User: My target is a DUF4280 domain-containing protein from Actinomycetes, possibly just one domain of it, and my binder is a nanobody.

Target: MATVLTTGSQLQCAHGGSVTLTGGRSALKVDGKPVIARADVMGATISGCSTPTSSPPAPVTKPCLAVTSLIAGESTNLSAGGMKVLTTDARGLTDGIAPDGPGQWSSKSAGHSKLSAS

Starting nanobody: EVQLQESGGGLVQAGGSLRLSCAASGSISSIYQMGWYRQAPGKQREVVAVINSYGSAYYVDSVKGRFTISRDNAKNTVYLQMNSLKPEDTAVYYCNVLDERGTSPQEWGKGTLVTVSS

In silico complex, binder last:
């Protein structure tokens, strides 16, 4: 069981960037905010990642600017509008480039404690 | 523009090994991350492993310790060494890349089929 994510939830990359959620699945709301599904996070923009922009002759780095994958956190027992709802187990990859590994994002906070799914 | 060609799939018994290859051509200097993805029938395409230009890799939990991603920078080729294969690894395997802006080609290749029999 994990807490359901909504448009009010906080999702961050591993270097403090915030994922912008512009919409969700209005078929189900928590505290008036739509739940979110895979389609709501894929391609979502990220701002505030602390990874610098660097180009040759320095080693190439780039901040996370977008979510590129979802690898966990889809509920098996809760759907909204025919789409599996995401929970705080949600995580995946970003387009960030840094020596410490491929860019990653995860949920930081659901922003509520009212609805859970598995 | 980058062109991707997957190879190395086949039929193998459980416990066996395969090595997949994906050669990238075209705008080679723009490739910063390469990865392997897979899609089983009736399922969504999922990340298997990615490796960045620094050689740092990410693996999904289901393949850690069994699969090894590597790249040959001189050939712009990514490999996936798959050991201790299980029937659940049966899928079409695709490669993809991120460029310097964090974007991927819009169209996936044909992929390479891996079938693991019990």
């Amino acid at each position: 069981m994990a807490t359901v994510l909504t448009t009010g939830s906080q999702l961050q990359c591993a270097h403090g960037g915030s994922v912008t959620l512009t919409g969700g699945r209005s078929a189900l709301k928590v505290d008036g905010k739509p739940v979110i599904a895979r389609a709501d996070v894929m391609g979502a923009t990220i701002s505030g990642c602390s990874t610098p922009t660097s180009s040759p002759p320095a080693p190439v780095t780039k901040p996370c600017l977008a979510v590129t994958s979802l690898i966990a956190g889809e509920s098996t027992n809760l759907s909204a509008g025919g789409m599996k709802v995401l929970t705080t187990d949600a995580r995946g990859l970003t387009d960030g480039i840094a020596p410490d590994g491929p860019g990653q994002w995860s949920s930081k906070s659901a922003g509520h404690s009212k609805l859970s799914a598995s | 523009e980058v062109q991707l060609q997957e190879s190395g799939g086949g039929l193998v018994q459980a416990g066996g090994s395969l090595r997949l290859s994906c050669a990238a051509s075209g705008s080679i200097s723009s490739i910063y991350q390469m990865g392997w993805y897979r899609q089983a029938p009736g399922k969504q395409r999922e990340v298997v492993a990615v490796i960045n230009s620094y050689g740092s890799a990410y693996y999904v939990d289901s393949v850690k310790g069994r699969f090894t991603i590597s790249r040959d920078n001189a050939k712009n080729t990514v490999y996936l060494q798959m050991n201790s294969l299980k029937p659940e690894d049966t899928a079409v395997y695709y490669c993809n890349v991120l460029d310097e802006r964090g974007t991927s080609p819009q169209e996936w290749g044909k992929g390479t089929l891996v079938t693991v029999s019990s």

Where do they meet?

Model: The site combines a strand surface on the target, including Ile71, Arg91, Leu93 and Gln104, with loop stretches from Pro59 to Lys62 and from Asp95 to Pro102. Helical Arg38 also takes part. The nanobody engages it with all three CDRs and some framework residues. Numbering is sequential along each chain, with no antibody scheme. All structures and binding effects here are inferred by computation, not observed in experiments.

User: Call the best design so far the template, and make each mutation on it. What does Asn52Gln do in the first round?

Model: It is predicted to be deleterious. Asn52, in CDR2, hydrogen bonds to the backbone of target Ala98. Glutamine loses that bond and only grazes target Gly96, Ile97 and Pro102. The pose shifts, making some new contacts but breaking others, including the hydrogen bond from binder Gln44 to target Arg38. The extra methylene probably puts the amide out of register.

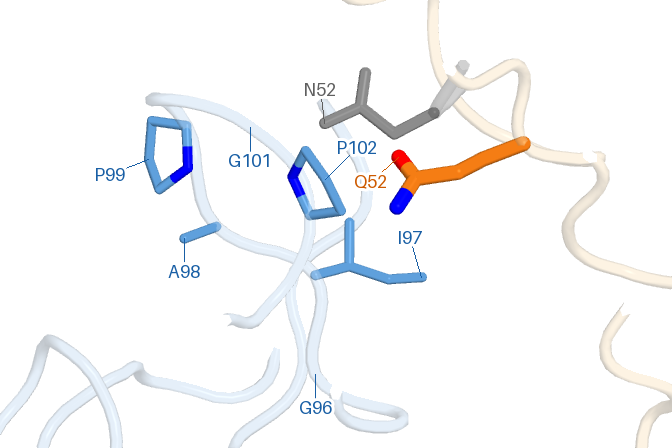
Asn52Gln, with the old side chain gray, the new one orange, and target residues including Ile97, Ala98 and Pro102 blue. These views use one predicted model apiece and draw its polar contacts as dashes; some don't hold up in repeat predictions, and the text doesn't count them.

User: What about Leu98Phe in CDR3?

Model: The prediction is strongly deleterious. Binder Leu98 rests against target Asp95, whereas the phenylalanine variant cannot be placed reliably on the target. A rigid ring may be too bulky here, though there are no new contacts to confirm that.

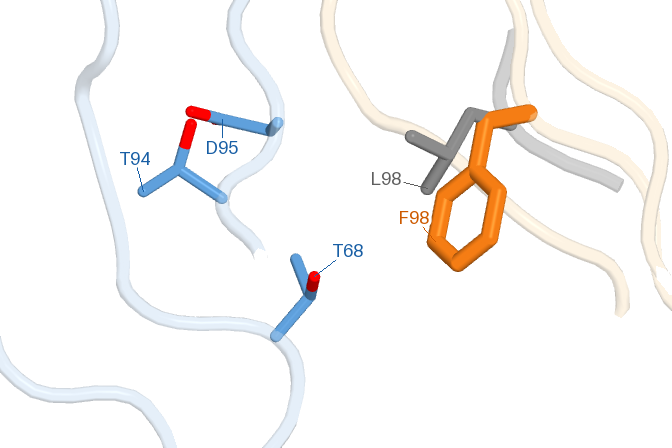
Leu98Phe laid onto the earlier design's pose, beside target Thr68, Thr94 and Asp95.

User: How does Tyr54Trp fare?

Model: It too is predicted to be strongly deleterious. In CDR2, Tyr54 lies against target Pro59, Ala98 and Pro99 and hydrogen bonds to the backbone of target Val60. Tryptophan only brushes target Pro59, Val60 and Ile97, and the nanobody shifts, its Gln44 leaving target Arg38 for Ala72 and Gly73. The larger indole apparently cannot settle where the two loops meet.

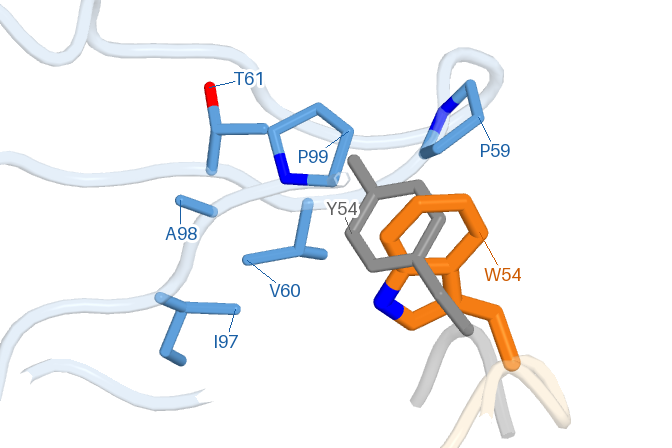
Tyr54Trp with target Pro59, Val60, Ile97, Ala98 and Pro99.

User: And Val50Arg?

Model: A severely deleterious effect is predicted. Val50 in CDR2 makes nonpolar contact with target Leu93 and Pro102, and with arginine no dependable pose emerges. Burying a long, charged side chain against those residues is likely to be costly.

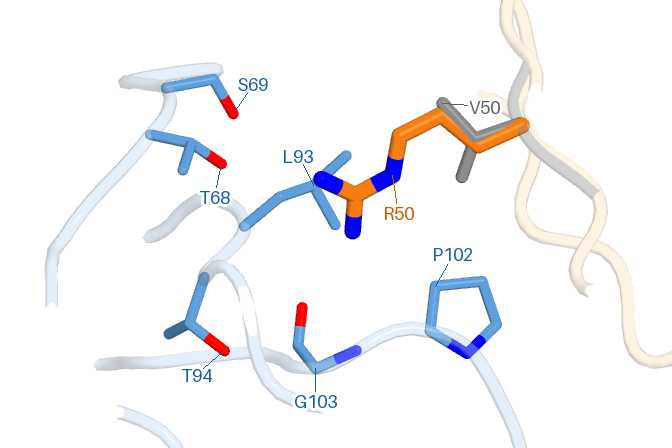
Val50Arg overlaid on the earlier design's pose, near target Ser69, Leu93 and Pro102.

User: What happens with Tyr58Gln?

Model: This mutation is predicted to be highly deleterious. The ring of CDR2 Tyr58 spans target Ile71, Leu93, Pro102 and Gln104, and the residue hydrogen bonds to target Arg91. Glutamine leaves the arrangement of the complex uncertain. It can still form hydrogen bonds, so the broad ring is probably what is missed.

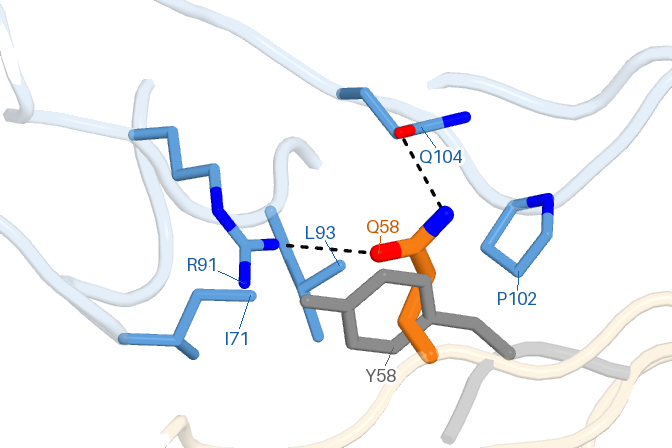
Tyr58Gln among target Ile71, Arg91, Leu93, Pro102 and Gln104.

User: What does Val50Gln give?

Model: It is predicted to be strongly deleterious. Valine's contacts with target Leu93 and Pro102 give way to a complex with no trustworthy geometry. Since glutamine is uncharged, charge alone cannot explain both results at this position, which seems to need something compact and nonpolar.

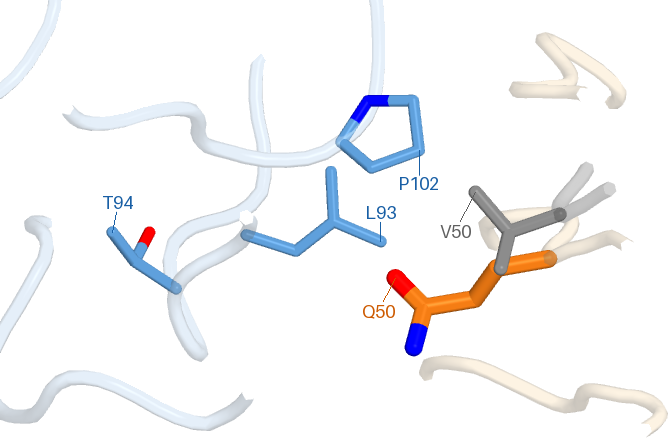
Val50Gln facing target Leu93, Thr94 and Pro102.

User: How about Gln33Ile in CDR1?

Model: The predicted effect is sharply deleterious, so the starting nanobody remains the template. Its Gln33 leans on target Pro102, while the isoleucine variant finds no convincing placement. A hydrophobic residue might seem a natural partner for proline, but branching near the backbone may fit poorly where flexible glutamine can adapt.

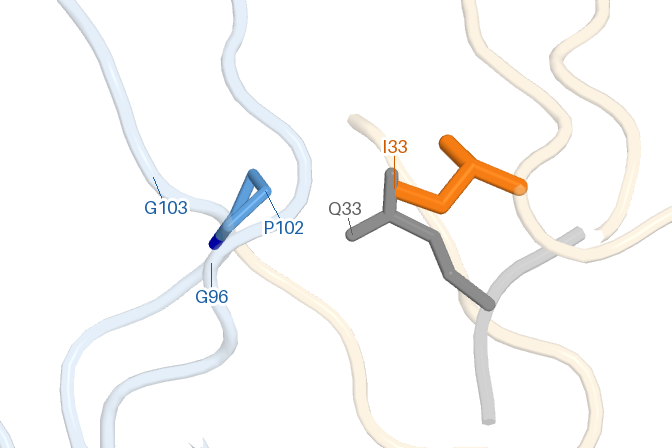
Gln33Ile next to target Gly96, Pro102 and Gly103.

User: What comes of Tyr54Phe?

Model: It is predicted to be beneficial and enters the template. Phenylalanine gives up the hydrogen bond to target Val60, keeps the packing with target Pro59, Ala98 and Pro99, and adds target Thr61. Taken with the tryptophan result, this suggests that the fit of a six-membered ring matters more than the hydroxyl.

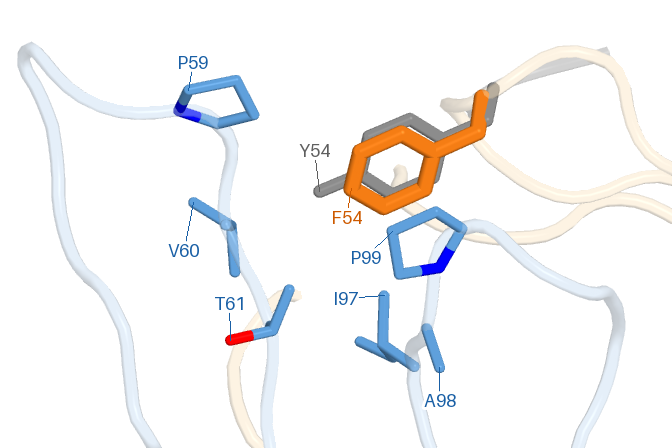
Tyr54Phe with target Pro59, Val60, Thr61, Ala98 and Pro99.

User: And Ala57Leu?

Model: That one is predicted to be deleterious. At this CDR2 position, alanine and leucine alike only skim target Pro102. Binder Ser56 gains contact with target Gly101, but binder Tyr58 loses its contact with target Pro102. The added bulk seems to disturb a neighbor without finding a partner of its own.

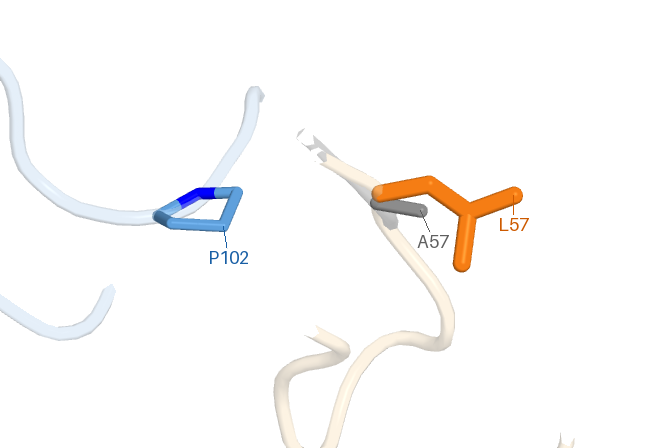
Ala57Leu beside target Pro102.

User: What is the outcome for Tyr58Phe?

Model: The prediction is beneficial, and the template now carries Phe54 and Phe58. The ring still covers target Ile71, Leu93, Pro102 and Gln104, losing only the hydrogen bond to target Arg91. A polar group must shed water to enter an interface, and this hydroxyl may not have repaid that cost. Unlike glutamine, phenylalanine preserves the aromatic surface.

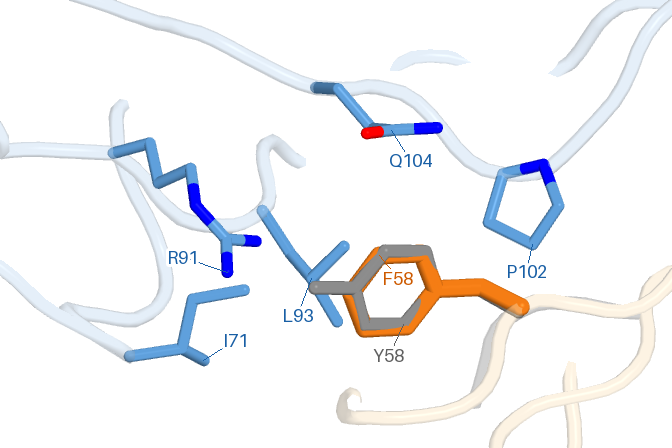
Tyr58Phe surrounded by target Ile71, Arg91, Leu93, Pro102 and Gln104.

User: How does Asn52Leu compare with that template?

Model: It is predicted to be strongly deleterious. Leucine trades the backbone hydrogen bond with target Ala98 for packing against target Ile97, Gly101 and Pro102. Meanwhile binder Phe54 picks up target Ile97 but loses Pro59 and Thr61, and binder Gln33 parts from target Pro102. Both replacements of Asn52 lose the same bond, which suggests that it helps align the surrounding contacts.

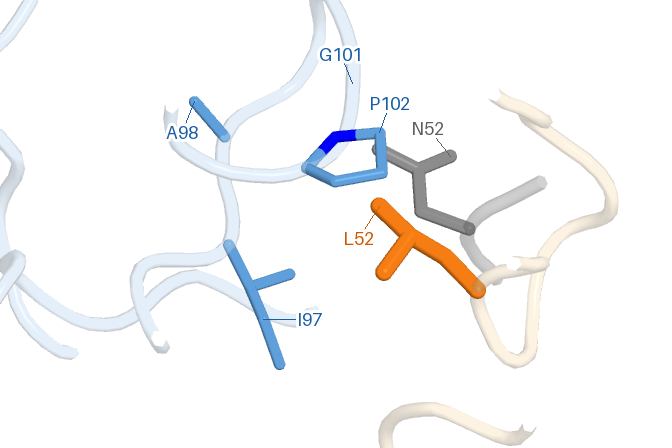
Asn52Leu near target Ile97, Ala98, Gly101 and Pro102.

User: What does Ser56Thr do?

Model: It is predicted to be neutral, so serine stays. Either CDR2 residue hydrogen bonds to the backbone of target Pro99. Threonine also meets target Asp100 and Gly101, and binder Asn52 gains contact with that glycine, but the extra packing brings no clear advantage.

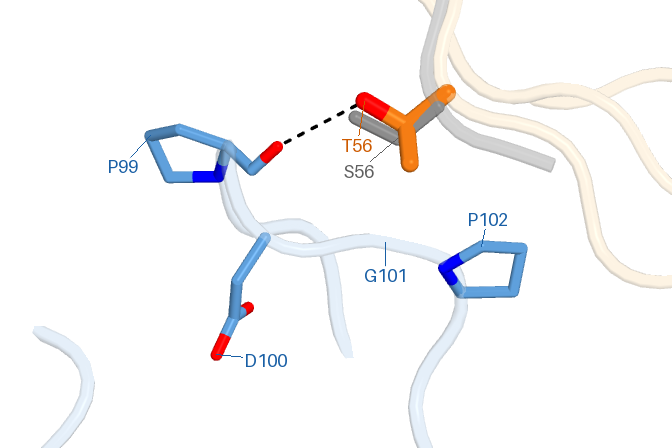
Ser56Thr along target Pro99, Asp100, Gly101 and Pro102.

User: And Gly102Arg in CDR3?

Model: This round comes out essentially neutral in the prediction, and the template is unchanged. The binder's glycine lies at the fringe of target Lys62 and Asp95. Arginine brings a positive charge close to that lysine, ordinarily an unfavorable pairing. Water and side-chain flexibility may soften the repulsion.

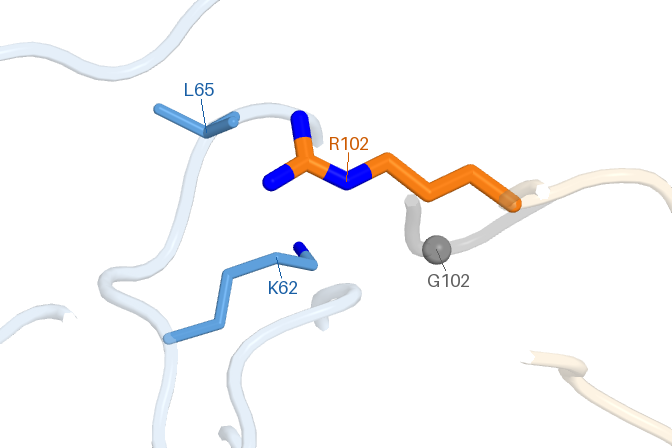
Gly102Arg, with the old binder laid onto the new pose, near target Lys62 and Leu65.

User: What about Tyr32Met?

Model: A beneficial effect is predicted, and Met32 joins Phe54 and Phe58 in the template. This CDR1 position sits against target Val60 and Ile97 both before and after, so the contacts do not explain the gain. Flexible methionine might conform better to those branched, nonpolar side chains.

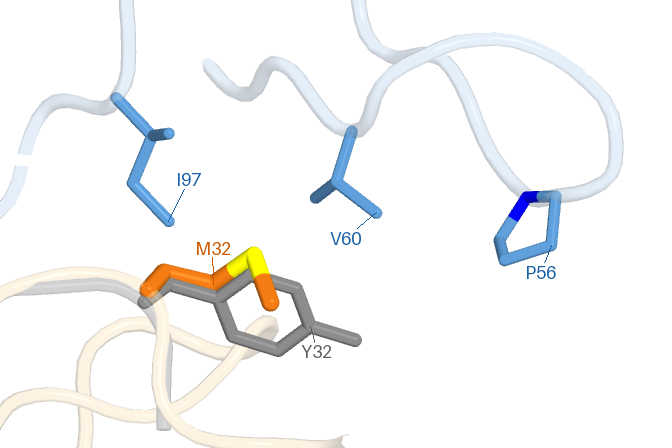
Tyr32Met with target Pro56, Val60 and Ile97.

User: How does Ser56Asn turn out?

Model: It is predicted to be about neutral and is not carried forward. Asparagine retains the hydrogen bond to the backbone of target Pro99. Binder Asn52 gains target Gly101 as a contact, while binder Phe54 loses target Thr61. As with threonine, keeping the backbone bond may be enough.

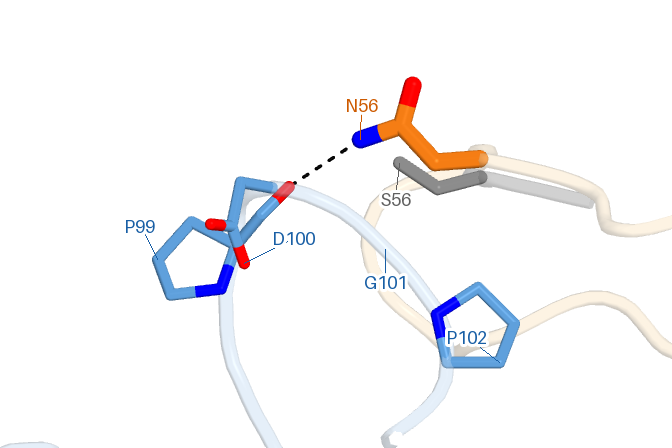
Ser56Asn beside target Pro99, Asp100, Gly101 and Pro102.

User: What happens with Leu98Lys?

Model: It is predicted to be severely deleterious. Lysine could in principle pair with target Asp95, but it loses leucine's contact there and comes only marginally within reach of target Thr68. With phenylalanine also faring badly, leucine's particular size and shape seem to matter.

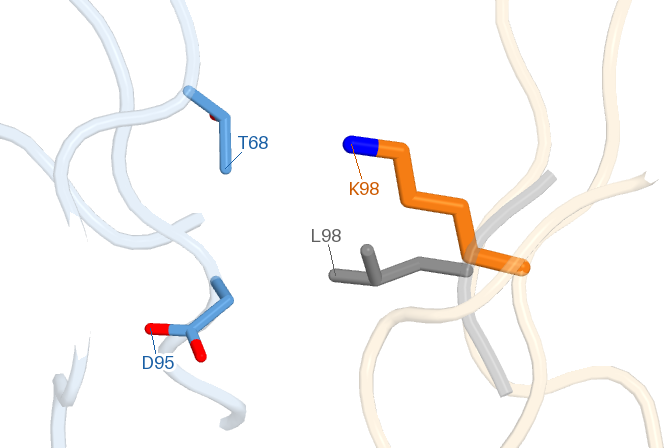
Leu98Lys with target Thr68 and Asp95.

User: Which design is best overall?

Model: The one carrying Tyr32Met + Tyr54Phe + Tyr58Phe. Together these mutations are predicted to be strongly beneficial relative to the start, and the interface is modelled with confidence.

Final nanobody: EVQLQESGGGLVQAGGSLRLSCAASGSISSIMQMGWYRQAPGKQREVVAVINSFGSAFYVDSVKGRFTISRDNAKNTVYLQMNSLKPEDTAVYYCNVLDERGTSPQEWGKGTLVTVSS

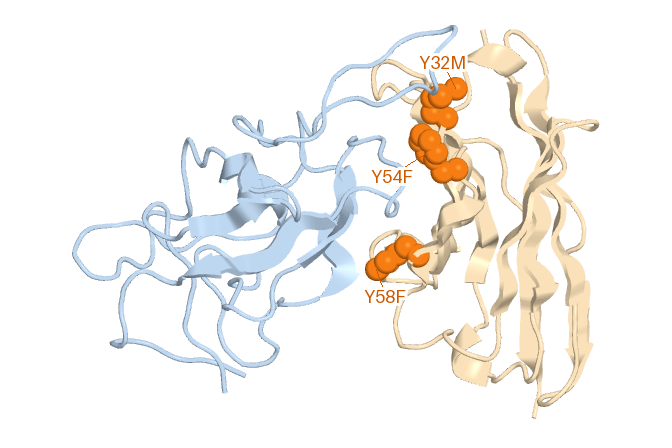
The whole final complex, with the target pale blue, the binder pale orange, and the side chains of Met32, Phe54 and Phe58 as orange spheres.

User: So what does this target want from a binder?

Model: The predictions favor closely fitted nonpolar side chains, with CDR2 carrying much of the interface. Phenylalanine suits binder position 54, between the target's loops, and position 58, over target Ile71, Leu93 and Pro102. Compact valine suits position 50, methionine suits position 32 against target Val60 and Ile97, and Gln33 and Leu98 are best retained in the binder.

They also favor hydrogen bonds to the backbone of target Ala98 and Pro99. The first appears to need asparagine at binder position 52, while serine, threonine or asparagine at position 56 can supply the second. In the final model, the framework adds Gln44 against target Arg38, Val47 against target Ile71 and Leu93, its own Val60 against target Ile71, and a salt bridge from Asp61 to target Arg91, although none of these was varied.

On the binder, the predictions argue against long polar or charged residues at 50, glutamine or leucine at 52, tryptophan at 54, leucine at 57, losing the ring at 58, isoleucine at 33, and phenylalanine or lysine at 98. They favor modest changes that preserve the existing packing over added bulk or charge.